Client: What surface of the target, a cytochrome c from a candidate division NC10 bacterium, does this 94-residue minibinder cover?
Target: MSHAFAVRIGRPALAALVLTLGLGTWPSGVVAQAQAPWVAPESEKAKKNPTPSDKKTVEQGEKVAKINCVSCHGSKGKGDGPAAVALNPKPADWTSKRVQDMSDGEIFWKMTTGRGAMPAWRHLPENDRWAIVRYIRTLAGK
Starting binder: MEEIIKKALEKAKEFMGEEAFKKLKEIIEGKPADITYPGSLIDKKGKAYAIFFAYKDKNNKPVAFIINLFIPKNETPILALHNPIKGETHTEKL

Predicted complex (target, then binder):
Amino acid sequence: MSHAFAVRIGRPALAALVLTLGLGTWPSGVVAQAQAPWVAPESEKAKKNPTPSDKKTVEQGEKVAKINCVSCHGSKGKGDGPAAVALNPKPADWTSKRVQDMSDGEIFWKMTTGRGAMPAWRHLPENDRWAIVRYIRTLAGK
Amino acid sequence: MEEIIKKALEKAKEFMGEEAFKKLKEIIEGKPADITYPGSLIDKKGKAYAIFFAYKDKNNKPVAFIINLFIPKNETPILALHNPIKGETHTEKL
């Protein structure tokens, strides 16, 4: 009579121990508290984009956005730029219905005034800010 | 051109403090921070330079800055400095 089940399990499962370093080190919850709504005045929402709706204007907007915006908004405008991991709330997704449903005036106003992690871009030439809006429109649903 | 950049760096130092300014100088000399995104656009309208950088300080807290220098053709240069973590901005004609 020898019924000794010696179950030899070779190794204790090592729990992954350092996987939370990149995720746990950012104090995201505190930054998101109690901010006033970021809503453009109606007079600003009503503003019309004065730039031509053409390829040259879109290309100018893309060039300016590549320098100034893509570090946060990403090269395809999805709010997934390399800086986004440090930001709360995350940068807006330009391809989304929420952004695309904003008027040209509201997008322009938000870019111009900034808020929190989104800088004020008033120092950019006005037509370059409008050209960025033209470029953002080309990203709908992408 | 050198004088504009010197003024911009002096203002950047005042805005971000010594530690972050040391990181900015290292980036300009080709030693990137943990997250570094330089950019430039040079065309007939003028020159634009941008640097985004981020790192963790000695207390493991995030630090981030955006520096924009716009040098329009035949117009006064503009410096814009941003701290996206604190939501602080400074814009100045040079």

Consultant: Its strands lie across the target's helical stretch around I67, N68 and S71, the region around P82, and the loop from G116 to P125. All structures here are computed, and each effect comes from comparing predicted interfaces, with nothing measured.

Client: If D43→G were made in the binder, would binding suffer?

Consultant: Yes, it is predicted to suffer. D43 only grazes target Q60, and with glycine the binder has no reliable placement. So faint a contact explains little, though glycine may make the strand too flexible.

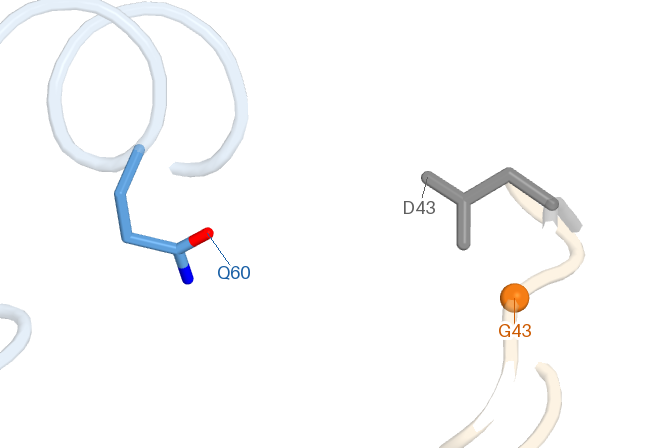
D43→G near target Q60, with the old side chain gray, the new one orange and target residues blue. In every panel, a dashed line is a polar contact in that particular model; the description keeps to bonds found in a majority of the models.

Client: Suppose someone swapped in G39→M + G87→T. Would that be an upgrade?

Consultant: No, a predicted downgrade. Binder G39 brushes target I67, and binder G87 brushes target G116. The candidate has no trustworthy docking. Either new side chain might crowd a spot where glycine fits.

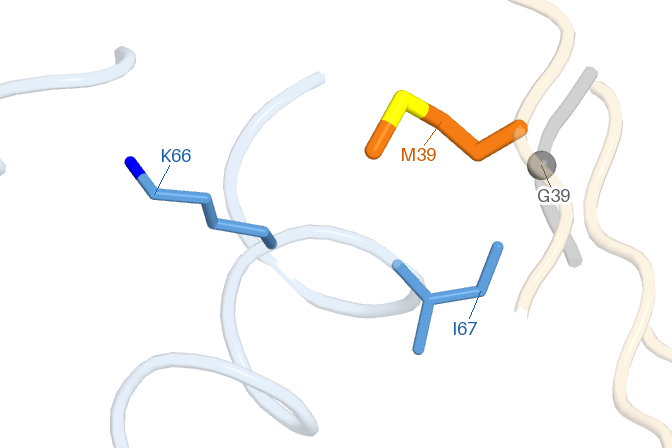
G39→M beside target K66 and I67.

Client: Hypothetically, would I78→Q make the binder worse or better?

Consultant: Neither, as modelled. Binder I78 rests against target H123, while the polar glutamine just skims it.

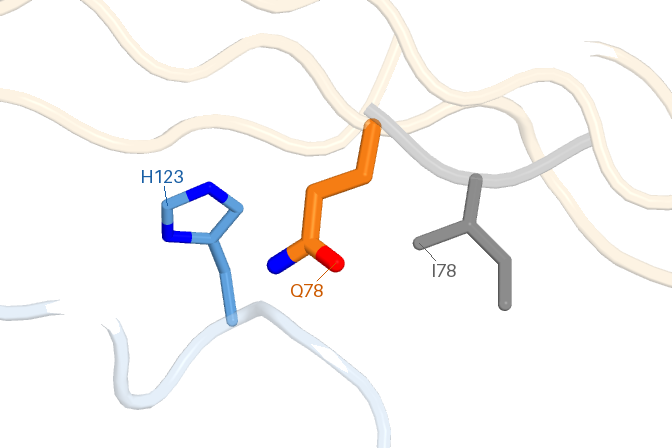
I78→Q beside target H123.

Client: With I78→S, is binding tightened or loosened?

Consultant: Seemingly neither, in the prediction. The short serine keeps no consistent contact with the target. Both substitutions suggest that this hydrophobic contact with target H123 is dispensable here.

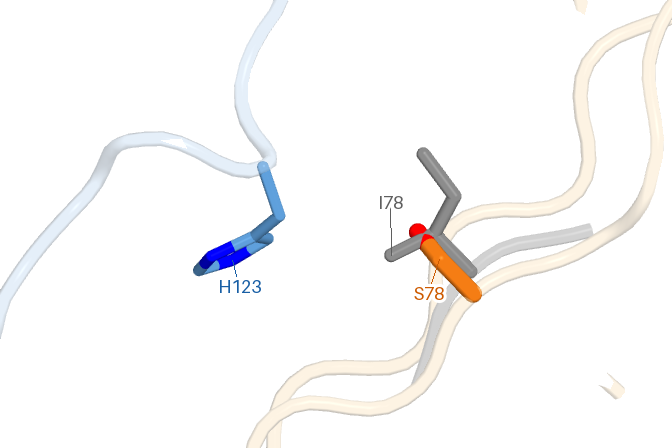
I78→S near target H123.

Client: How does Y37→F change affinity?

Consultant: It is expected to stay unchanged. Phenylalanine keeps the tyrosine's contacts with target S71 and P82 and adds V70. Elsewhere, binder H82 gains a hydrogen bond to the backbone of target A117. The tyrosine's hydroxyl appears unnecessary.

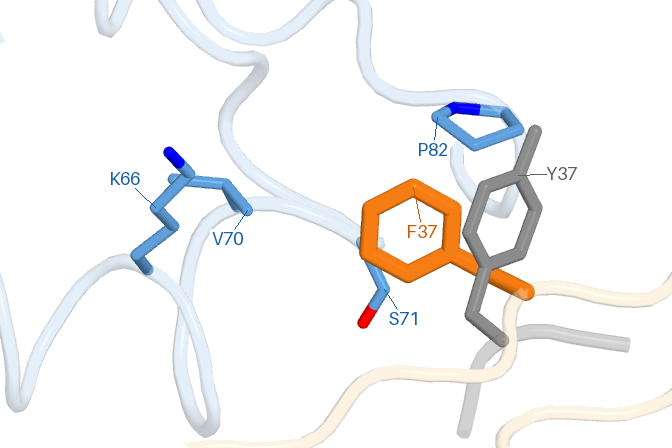
Y37→F among target K66, V70, S71 and P82.

Client: If D43→E + N68→E went into the binder, would the complex be more or less stable?

Consultant: Less stable, by prediction, with no dependable binding arrangement. In the incumbent, binder D43 lies close to target Q60, and binder N68 hydrogen-bonds to the target's own N68. A longer, charged glutamate may suit that pairing poorly, but the substitutions' effects cannot be separated.

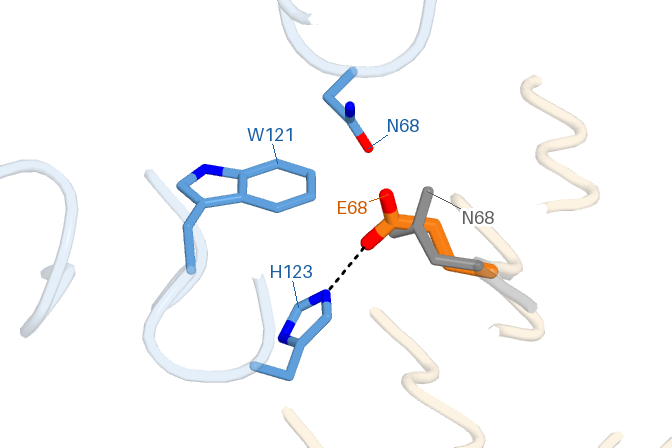
N68→E near target N68, W121 and H123.

Client: Would binding suffer with H82→R?

Consultant: Yes, in the model. Binder H82 lies against target P119, whereas the arginine candidate cannot be placed with confidence. A compact ring probably fits this loop better than a long, charged chain.

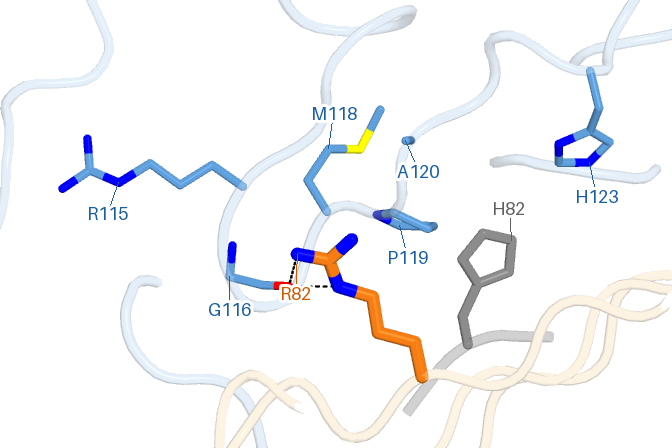
H82→R near target R115, G116, M118, P119, A120 and H123.

Client: Would swapping in K56→R be an upgrade?

Consultant: No, more of a wash in the prediction. Neither side chain holds a lasting contact with the target. Binder H82 gains hydrogen bonds to the backbone of target G116 and A117, without evident benefit.

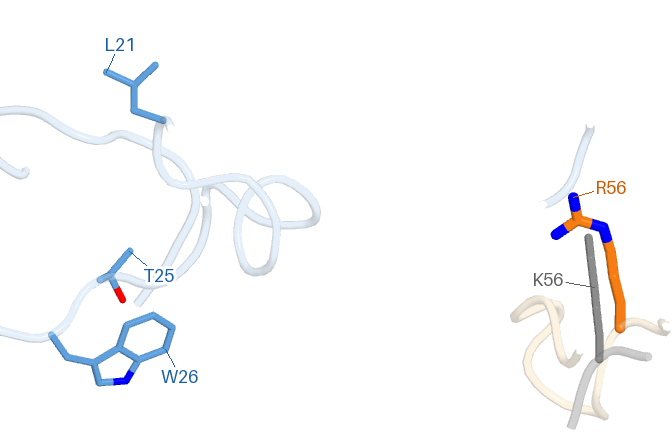
K56→R, shown with target L21, T25 and W26.

Client: Would F52→S + I66→A make the binder worse or better?

Consultant: Worse, as computed. Binder F52 covers target S71 and A83, and binder I66 lightly meets target P119 and W121. With both shrunk, no convincing complex emerges. Lost hydrophobic bulk is a plausible cause, though neither position can be singled out.

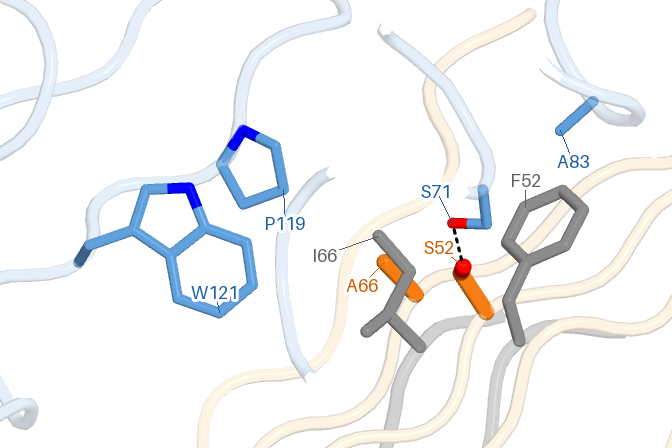
F52→S + I66→A near target S71, A83, P119 and W121.

Client: Does S40→F tighten or loosen binding?

Consultant: Neither, by the look of the prediction. The serine grazes target I67, while phenylalanine settles against target S71 and P82, and binder H82 bonds to the backbone of target G116. Binder Y37 already covers that S71 and P82 patch in the incumbent, so another ring may be redundant.

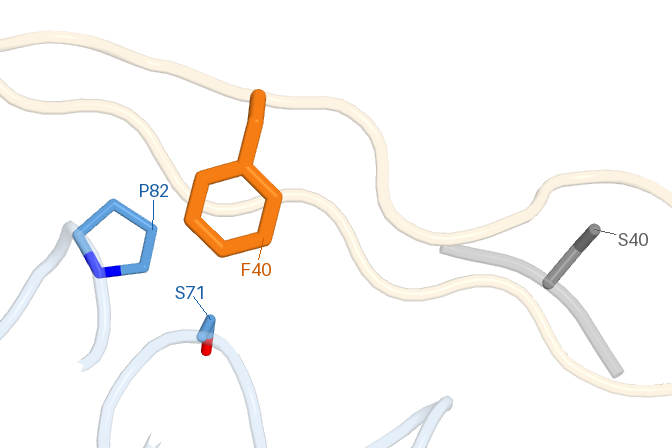
S40→F by target S71 and P82, with the old binder overlaid on the new pose.

Client: What does A50→Q + N68→H do to affinity?

Consultant: Probably nothing, according to the model. Glutamine keeps the alanine's contact with target I67, hydrogen-bonds to its backbone and reaches target N68. Histidine trades the asparagine's bond to target N68 for contact with target W121 and a bond to target H123. Burying polar groups costs them their bonds to water, which may offset the gains.

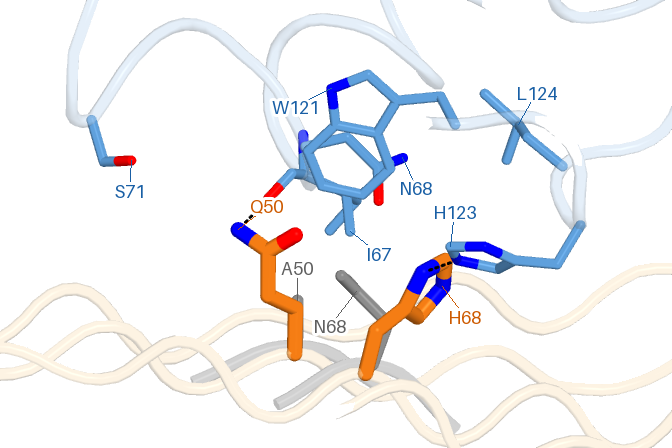
A50→Q + N68→H among target I67, N68, S71, W121, H123 and L124.

Client: With N60→H, would the complex be more or less stable?

Consultant: About equally stable, as predicted. Binder position 60 makes no persistent contact with the target as either residue.

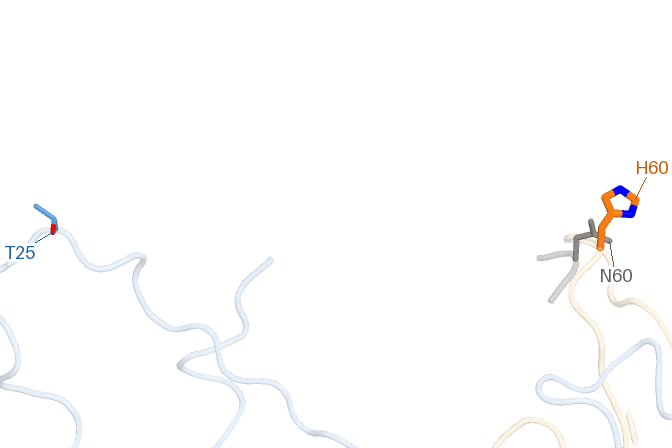
N60→H, shown with target T25.

Client: If K56→I were made, would binding suffer?

Consultant: No, it is expected to hold steady. Isoleucine, like lysine, finds no regular partner on the target, so the charge seems unimportant. Binder H82 again gains a bond to the backbone of target G116. The starting design remains the incumbent.

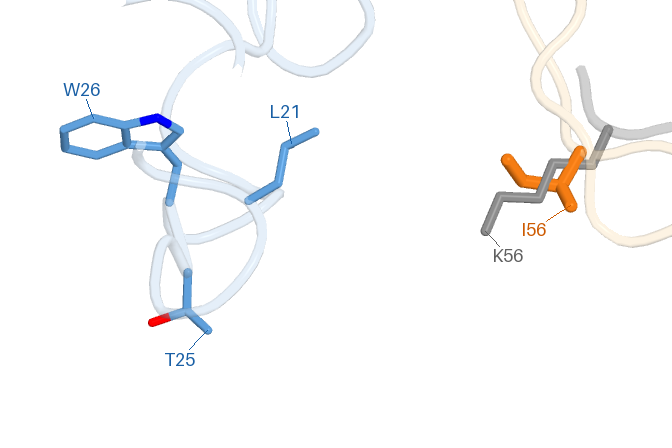
K56→I, shown with target L21, T25 and W26.

Client: Suppose someone swapped in P62→W + F70→R. Is that an upgrade?

Consultant: Yes, a large predicted upgrade, and this candidate becomes the incumbent. Binder P62 has no stable contact, but tryptophan reaches target A86. Binder F70 leans on target P125, whereas arginine lies along target H123, L124 and P125 and hydrogen-bonds to the H123 backbone. The binder repositions, and its H82 bonds to the backbone of target G116 and A117.

Tryptophan offers a broad nonpolar face, and arginine combines a long stem with a hydrogen-bonding tip. Either or both could drive the gain. The H82 bonds alone are an unlikely cause, since they also appear with K56→R.

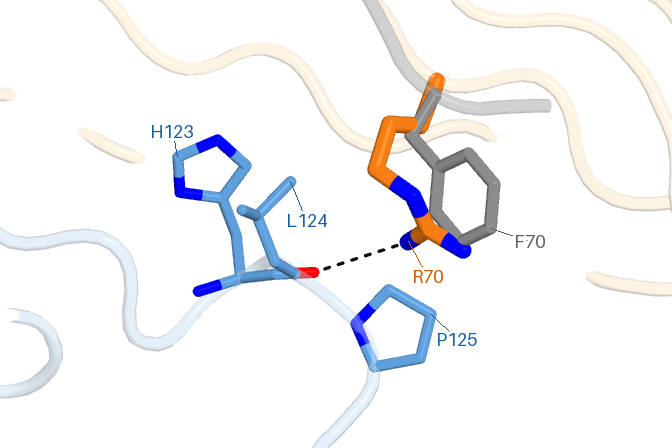
F70→R against target H123, L124 and P125.

Client: On that incumbent, would I66→Y be worse or better?

Consultant: Better, as modelled, so it is carried forward too. Isoleucine sits against target P119. Tyrosine instead meets target N68 and W121 and hydrogen-bonds to the N68 backbone. The binder adjusts its position again, and its H82 comes against target A117. A ring tipped with a hydroxyl seems well suited to a site offering both an aromatic neighbour and exposed backbone.

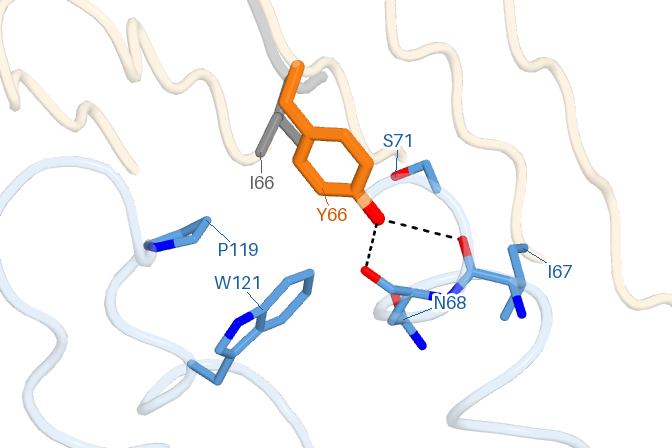
I66→Y among target I67, N68, S71, P119 and W121.

Client: With L41→H + Y66→I, is binding tightened or loosened?

Consultant: Greatly loosened, in the prediction, so the incumbent stays. Histidine touches target K63 and I67 as leucine does. Isoleucine returns to target P119, giving up the tyrosine's hydrogen bond and contacts with target N68 and W121. Binder I78 also loses touch with target H123. Undoing the tyrosine probably accounts for part of the drop, and the more polar histidine may suit target I67 poorly, but it never appears alone.

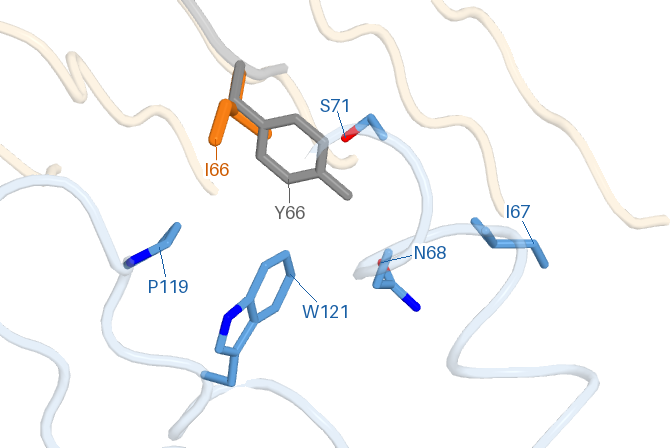
Y66→I among target I67, N68, S71, P119 and W121.

Client: Which design comes out best overall?

Consultant: The one carrying P62→W + I66→Y + F70→R, predicted to bind far better than the start, with a confidently modelled interface.
Final binder: MEEIIKKALEKAKEFMGEEAFKKLKEIIEGKPADITYPGSLIDKKGKAYAIFFAYKDKNNKWVAFYINLRIPKNETPILALHNPIKGETHTEKL

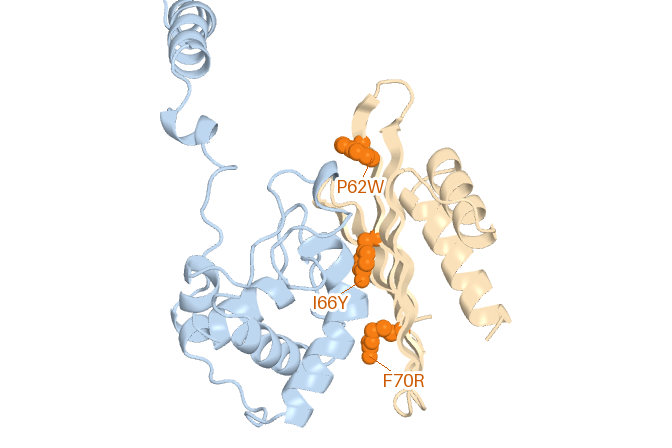
The final complex, with the target pale blue, the binder pale orange and the side chains that differ from the start as orange spheres.

Client: What does this target want from a binder?

Consultant: The predictions favor large side chains that combine close contact with hydrogen bonds to the target's backbone. The clearest case is binder Y66, by target N68 and W121. Binder R70, along the target's H123 loop, and binder W62, on target A86, are favored as a pair. Histidine suits binder position 82, beside target G116 to P119.

Around these, the favored design keeps an aromatic ring at binder 37, either tyrosine or phenylalanine, by target S71 and P82. It also retains binder F52 over target S71 and A83, and binder L41 against target I67, though the evidence for those comes from paired substitutions. Binder positions 56, 60 and 78 tolerate the changes tried, and extra contacts alone do not ensure a gain.

The predictions argue against D43→G and H82→R, and against the pairs G39→M + G87→T, D43→E + N68→E, F52→S + I66→A and, strongly, L41→H + Y66→I.